The target is an anti-sigma regulatory factor (Ser/Thr protein kinase) from Actinokineospora.

Target sequence: MGESAGSWSLSVPGVPASVAVTRRTLRSWLTKSGIACGLIDDVVLCASEAVTNAIQHGYRGAEGTVLVSVHLADEGVVLTVVDEGDWLPTQDGIGVSHGWGLPLIEAICRTVDLTRTLGKTVLTARLGMAT

Starting minibinder sequence: QNSEELSKEIMERFKQEAIEEIKKAKDPDEALDIYQEYRQKFKKEAEEQGISYEAALKKFLSFLKMVKDKLN

A model of the two together, with the target as the first chain:
């Protein structure tokens, strides 16, 4: 876990209890950073959904580490969640629901980018206004 | 008589139950704990009622907007 004036990160196991840990730890740091309370709530809610989504990908076994990073920039808040857990593709791809994470995150955030590469999923969400 | 209409009524009542529980939350973190609990219950209930993924998600997005309003 790393902290600085404009950056925060936390590495957690891919288990359900990590969602609440992430929320509370992130809120504590954001509160000290002086951003508006409404934006804090949105960032914490977005992080909660992103970590939940990452855990669902790493559900198989005790493997999977979720790295959560938040950067305070002039243009707003940048949230990044990296999922390195194992997951098994569904049988046919149609009707498959991994969860509601991405649509819910899109409802909170200005932009969301999701990149999937071999064994790694990176979600990047941007919240708030630059000014 | 209409089982589709009954299913919609059940899901609406489920959403309202979740909102009432969130109103009882003492702080934003407790509200989000309750939200997470209902997130899983809502998806499971929609599957048991035979509601499509798209319809269930749309109704849950409505719930999410209410949660955001309560957090502010």
């Amino acid at each position: 876990m790393g902290e600085s004036a404009g950056s925060w990160s936390l590495s957690v196991p891919g288990v359900p209890a990590s969602v609440a840990v992430t929320r509370r730890t992130l809120r504590s740091w954001l509160t000290k950073s002086g951003i508006a309370c409404g934006l804090i709530d949105d960032v914490v809610l977005c992080a909660s959904e992103a970590v939940t989504n990452a855990i669902q990908h790493g559900y198989r076994g005790a493997e999977g580490t979720v790295l959560v990073s938040v950067h305070l920039a002039d243009e707003g808040v940048v949230l990044t969640v990296v999922d390195e857990g194992d997951w098994l593709p569904t049988q046919d791809g149609i009707g498959v629901s991994h969860g509601w994470g991405l649509p819910l995150i899109e409802a909170i955030c200005r932009t969301v980018d999701l990149t999937r590469t071999l064994g790694k999923t990176v979600l990047t969400a941007r919240l708030g206004m630059a000014t | 008589q209409n089982s589709e209409e009954l299913s919609k009524e059940i899901m609406e009542r489920f959403k309202q139950e979740a909102i009432e529980e969130i109103k009882k939350a003492k702080d934003p973190d407790e509200a989000l704990d309750i939200y997470q609990e209902y997130r899983q219950k809502f998806k499971k209930e929609a599957e048991e009622q035979g509601i499509s993924y798209e319809a269930a998600l749309k109704k849950f997005l409505s719930f999410l907007k209410m949660v955001k309003d309560k957090l502010n």

Every structure and binding outcome described here is computed rather than measured.

Problem: How does R39M+Y53L look for binding, with the starting design as the parent?

Solution: Poor; predicted binding deteriorates sharply. In the parent, R39 on helix 2 forms a salt bridge with target E49, and Y53 on helix 3 rests against target W100. Losing the charge or the aromatic ring could be responsible, but the variant cannot be placed reliably on the target.

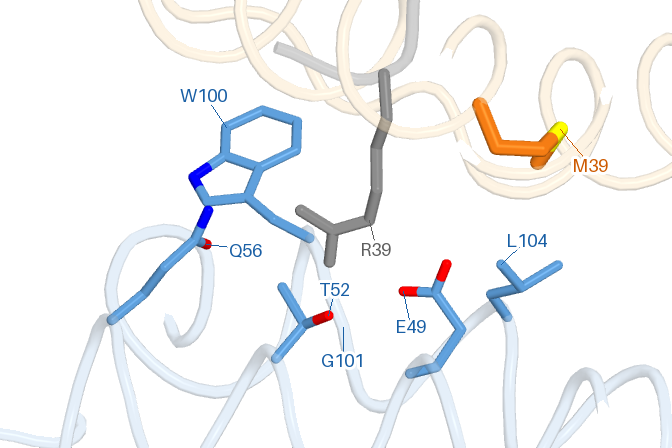
R39M is shown near target E49, T52 and W100, with the old side chain gray, the new one orange and target residues blue. Throughout, dashed lines are the polar contacts of just the one model drawn; a bond that most other predictions lack is treated as absent in the text.

Problem: Does L61M+L71E make the binder bind the target better?

Solution: No, it is predicted to bind far worse, with no dependable pose. On the parent's helix 3, L61 touches target L104 and L71 touches target D41. A glutamate beside that aspartate may be repelled, though the methionine could also contribute.

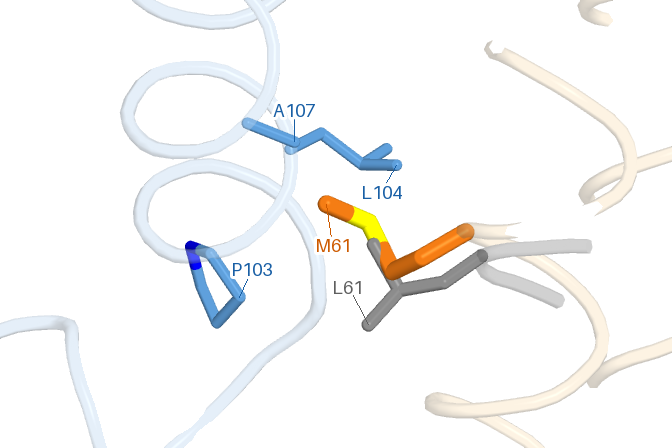
L61M is shown with target P103, L104 and A107.

Problem: After D29E+Q36D, does binding to the target go down?

Solution: No, predicted binding goes up instead, and this variant becomes the parent. On helix 2, the longer E29 keeps the salt bridge to target R27 and adds one to R23. Binder position 36 trades contact with target V19 and hydrogen bonds to S48 and T52 for its own bridge to R23. Binder L32 loses touch with target L45, but fuller pairing with the arginines plausibly outweighs these losses.

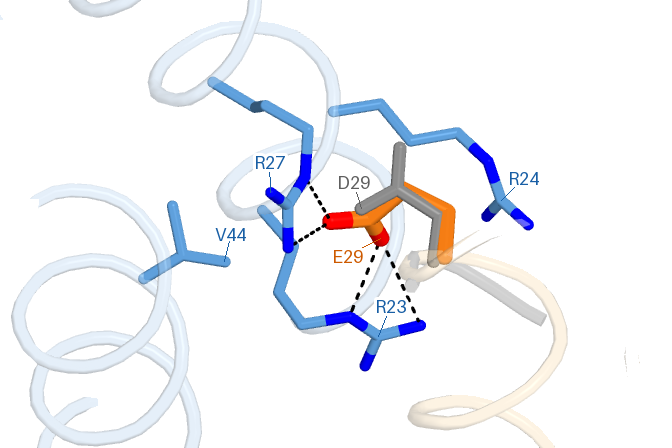
D29E appears beside target R23, R24 and R27.

Problem: Does F60L+L64Q affect how the binder binds the target?

Solution: It seems to: predicted binding improves, and both helix 3 mutations are carried forward. L60 keeps the phenylalanine's contact with target W100 but gives up L104. L64 lay against target L45 and L104, whereas Q64 touches L104 and I108 and hydrogen-bonds to E49 and the L104 backbone. Glutamine may suit this site because its amide satisfies polar groups beside a hydrophobic patch.

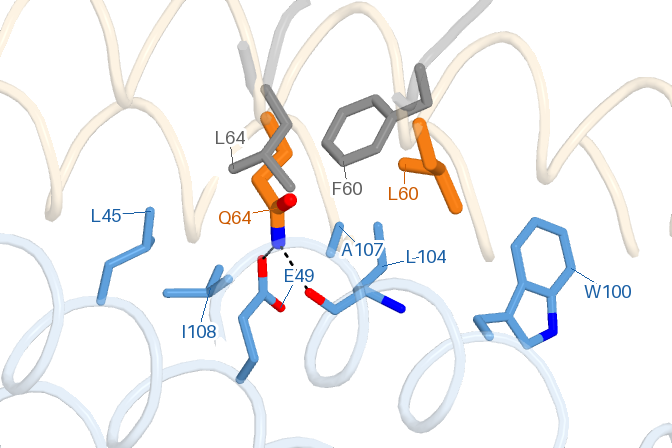
F60L and L64Q are shown among target E49, W100, L104 and I108.

Problem: Is the K43A+A46Q variant worse at binding than the parent?

Solution: Yes, it is predicted to be worse. On helix 2, K43 hydrogen-bonds to target Q56 and lies against W100, and alanine scarcely reaches either. Binder position 46 touches target W100 both before and after, so removing the long lysine is the likelier cause.

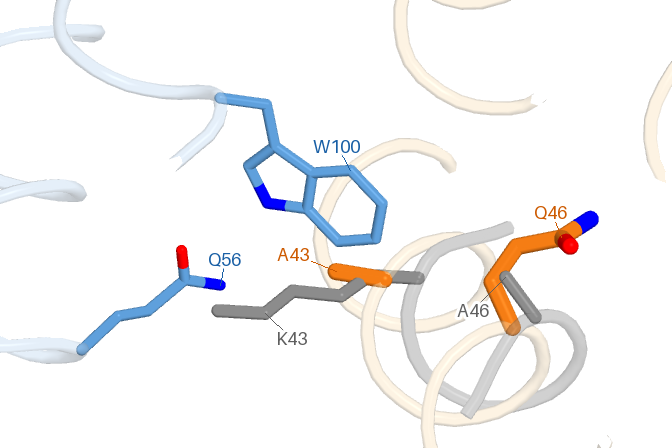
K43A and A46Q appear with target Q56 and W100.

Problem: Does E29L+L71K undermine what the parent already does well?

Solution: Yes, it severely undermines predicted binding, and no credible complex emerges. Leucine cannot reproduce the salt bridges from binder E29 to target R23 and R27. Lysine at binder position 71 might seem a natural partner for target D41, but it does not rescue the variant.

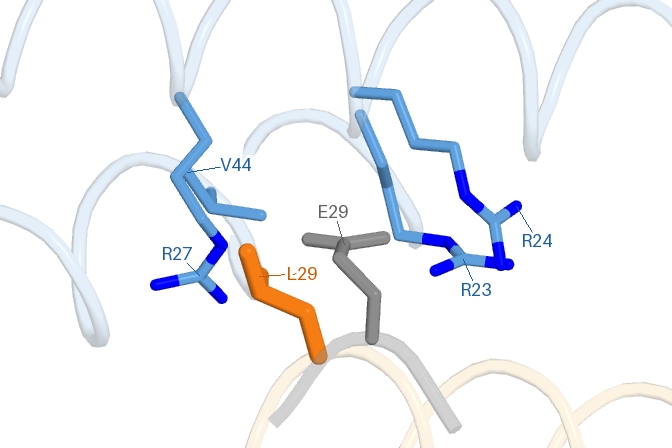
E29L is overlaid on the parent's pose near target R23, R24 and R27.

Problem: How does L71Q+N72L look for binding?

Solution: Poor; expected binding falls steeply, leaving the pose uncertain. At the parent's C-terminus, L71 leans on target D41 while N72 only grazes G38 and D41. Such modest contacts do not explain so large a loss.

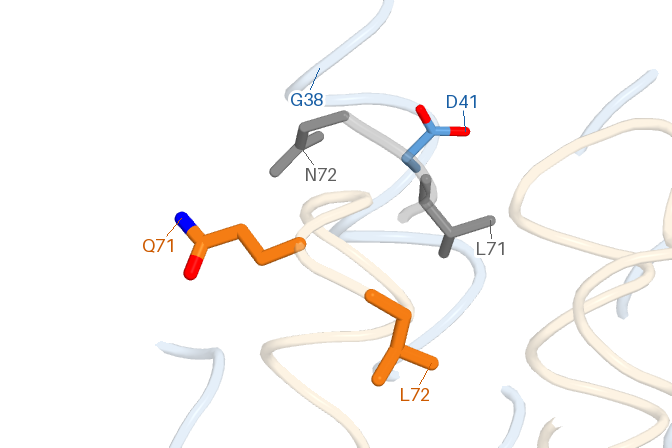
L71Q and N72L are overlaid on the parent's pose beside target G38 and D41.

Problem: Does L32F+K68R improve binding to the target?

Solution: No, modelled binding is much worse. In the parent, L32 sits against target R23, while K68 pairs with target D42 and touches L45. Both replacements keep the general chemistry but add bulk, so crowding is possible, although there is no trustworthy pose to check.

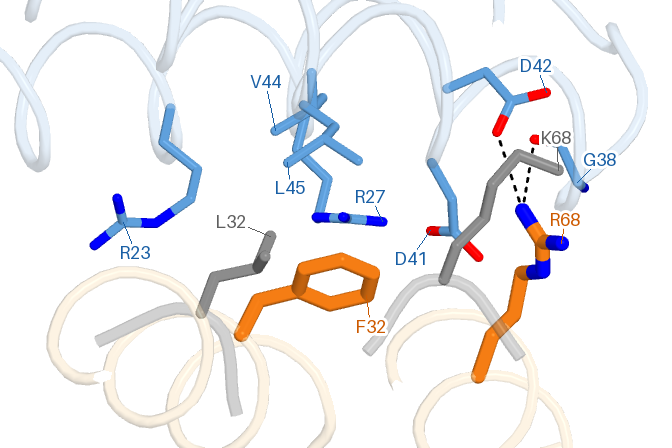
L32F and K68R are shown with target R23, R27, D42 and L45.

Problem: After Q64H+L71F, does binding go down?

Solution: Yes, predicted binding drops a long way, and the pose shifts. H64 loses the glutamine's hydrogen bonds to target E49 and the L104 backbone, bonding to D42 instead. F71 leaves target D41 and merely brushes C37. Over on helix 2, binder E29 loses its bridge to target R23, suggesting that the shift harms both helices.

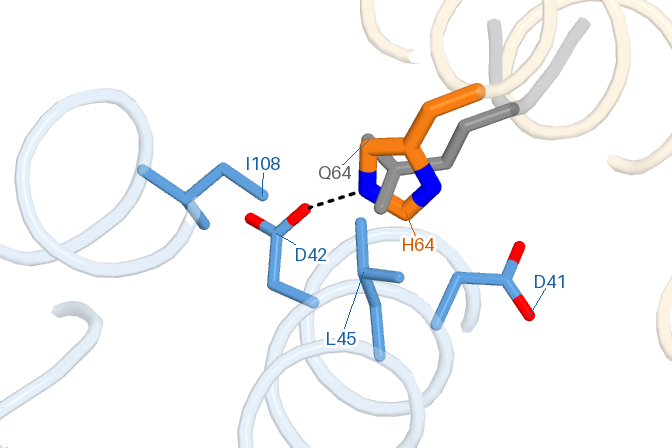
Q64H is shown near target D41, D42, L45 and I108, with the parent overlaid on the new pose.

Problem: Does E29M+L60I change how well the binder binds?

Solution: It seems to: predicted binding weakens greatly. M29 still lies along target R23, R24 and R27 and also reaches V44, while I60 touches target L104 as well as W100. However, both salt bridges from binder position 29 disappear. Extra nonpolar contact is apparently a poor substitute for charge pairing here, though the branched isoleucine may carry its own cost.

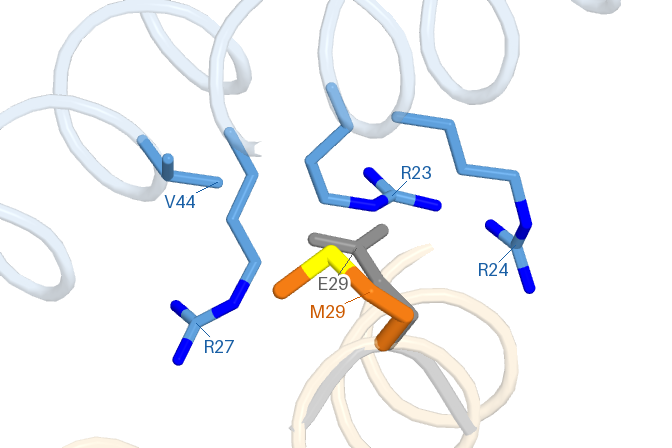
E29M appears with target R23, R24, R27 and V44.

Problem: Is E29R+Q64N worse at binding than the parent?

Solution: Yes, it is predicted to be far worse, and it finds no convincing pose. R29 would bring positive charge to target R23, R24 and R27. N64 keeps an amide but is one carbon shorter, so it may fall short of target E49 and the L104 backbone.

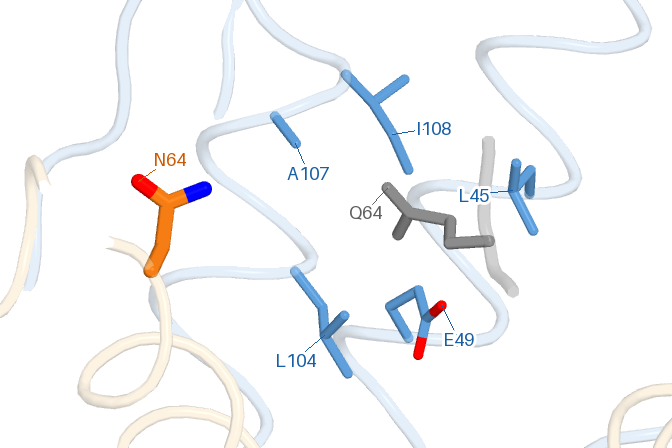
Q64N is overlaid on the parent's pose near target E49, L104 and I108.

Problem: Does R39K+D69K undermine the parent's hold on the target?

Solution: No, it is predicted to build on it, and becomes the new parent. K39 retains the salt bridge to target E49 but drops the arginine's hydrogen bond to T52. Binder position 69 has no lasting target contact in either form, and binder L71 eases away from target D41. The contacts do not explain the gain, though a more positive helix 3 might suit the acidic target D41 and D42.

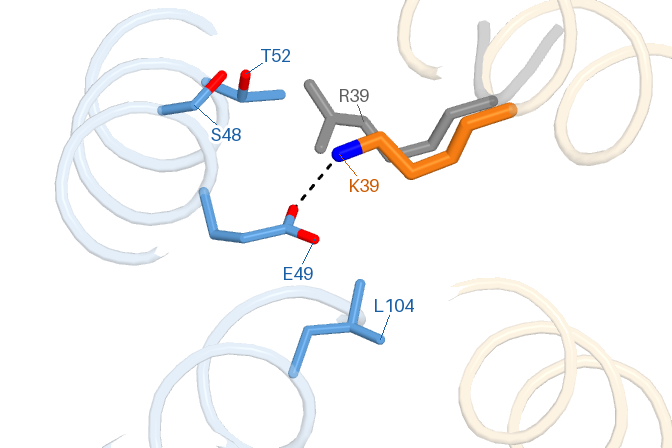
R39K is shown with target S48, E49 and T52.

Problem: How does Y53E+L71E look for binding?

Solution: Poor; computed binding deteriorates. E53 still touches target W100 but loses the tyrosine's hydrogen bond to the G99 backbone. E71 has no persistent contact, where leucine just brushed target D41, and binder Y35 separates from target L45. The lost bond or the added negative charge could account for the decline.

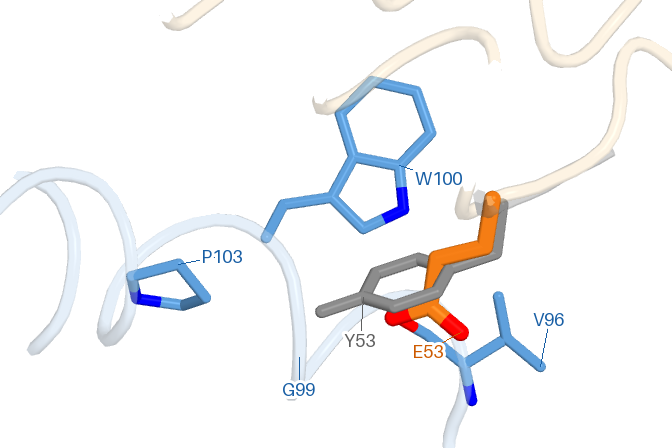
Y53E appears beside target G99, W100 and P103.

Problem: Does L57I+K68R make the binder bind better?

Solution: No, predicted binding stays about the same, so the parent is kept. I57 retains contact with target P103 and adds W100. R68 preserves the lysine's contacts with target D42 and L45, reaches I108 and hydrogen-bonds to the A107 backbone. These additional contacts bring no evident benefit.

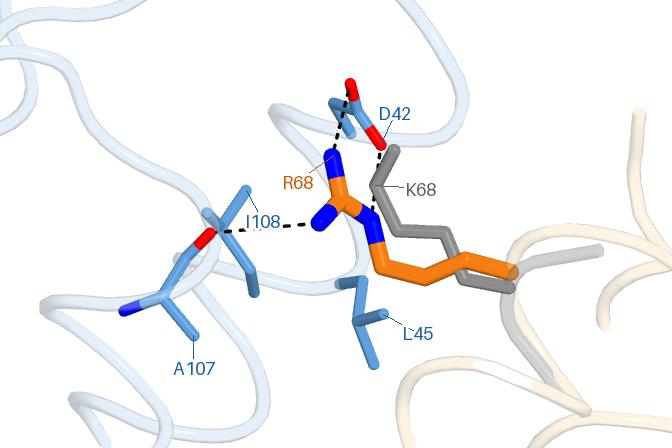
K68R is shown with target D42, L45, A107 and I108.

Problem: After F42Y+Y53D, does binding fall?

Solution: No, it is predicted to stay roughly level, and neither mutation is kept. Binder position 42 makes no sustained target contact with either ring. D53 replaces the tyrosine's bond to target G99 with hydrogen bonds to H98 and W100, and binder E47 comes against target W100. This target loop may accept more than one hydrogen-bonding arrangement.

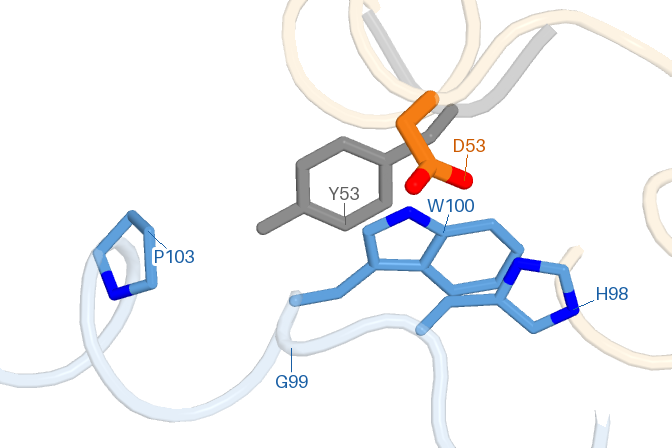
Y53D appears with target H98, G99 and W100.

Problem: Does L32A+Q64R have any effect on binding?

Solution: It seems to: predicted binding weakens drastically, with no well-defined complex. Alanine removes most of the side chain that meets target R23. Arginine could in principle pair with target E49, but may be too long for the glutamine's place beside target L104 and I108. Either mutation could be responsible.

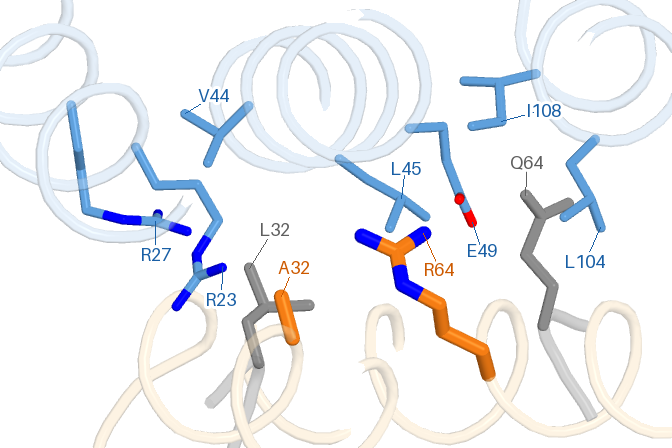
L32A and Q64R are overlaid on the parent's pose near target R23, E49, L104 and I108.

Problem: Is Q64N+K68R worse at binding than the parent?

Solution: Yes, it is expected to be much worse. N64 still touches target L104 but loses I108 and both of the glutamine's hydrogen bonds, while R68 keeps the bridge to target D42. Because K68R is tolerated alongside L57I, the shortened amide is the more probable cause.

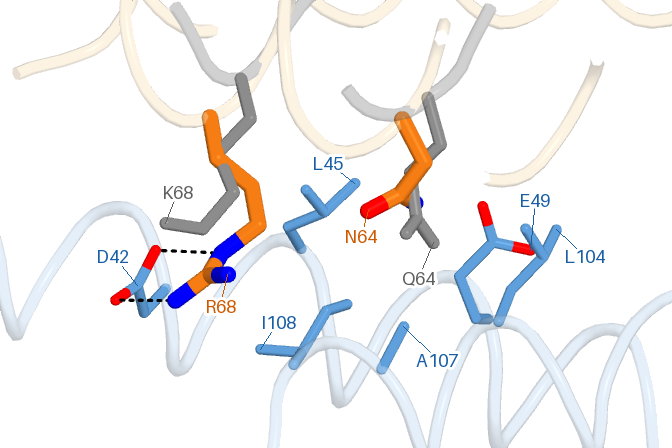
Q64N and K68R are shown among target D42, E49, L104 and I108.

Problem: Does L57I+V67I undermine what the parent does well?

Solution: No, predicted binding improves, and both mutations are kept. I57 meets target P103 as leucine did. I67 lightly touches target L45, where valine had no steady contact, and binder Y35 loses its contact with that leucine. The neutral result of L57I+K68R hints that V67I matters, but these small contact changes do not establish why.

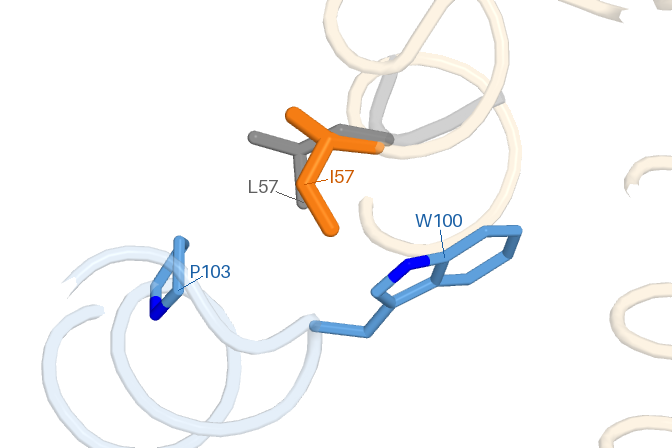
L57I appears beside target W100 and P103.

The best design overall carries D29E+Q36D+R39K+L57I+F60L+L64Q+V67I+D69K. It has a confidently modelled interface and is predicted to bind far better than the starting design.

Final sequence: QNSEELSKEIMERFKQEAIEEIKKAKDPEEALDIYDEYKQKFKKEAEEQGISYEAAIKKLLSFQKMIKKKLN

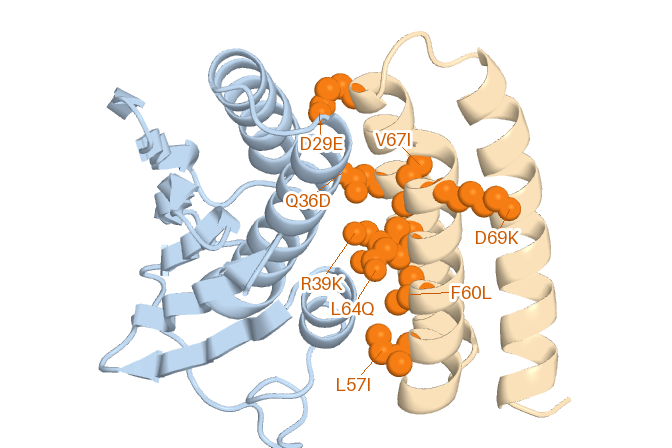
The final complex shows the target in pale blue and the binder in pale orange, with side chains that differ from the start as orange spheres.

On binder helix 2, the predictions favor acidic residues at 29, 33 and 36 facing target R23, R24 and R27, with P28 and L32 resting against that cluster. Target E49 is best served by a salt bridge from binder K39 and hydrogen bonds from binder Y35 and Q64. Glutamine at 64 appears to have the length to bond to the target L104 backbone as well.

Around target W100, P103 and L104, the predictions favor nonpolar binder residues at 56, 57, 60 and 61, supported by the long side chain of K43. They also favor a hydrogen-bonding partner for the target loop at binder position 53, and a long basic residue at 68 beside target L45.

They argue against a nonpolar or positive residue at binder position 29, phenylalanine or alanine at 32, alanine at 43, and histidine, asparagine or arginine at 64. Every variant replacing binder L71 also loses ground, despite that residue's sparse contacts. All mutations come in pairs, so each preference at a single position remains an inference.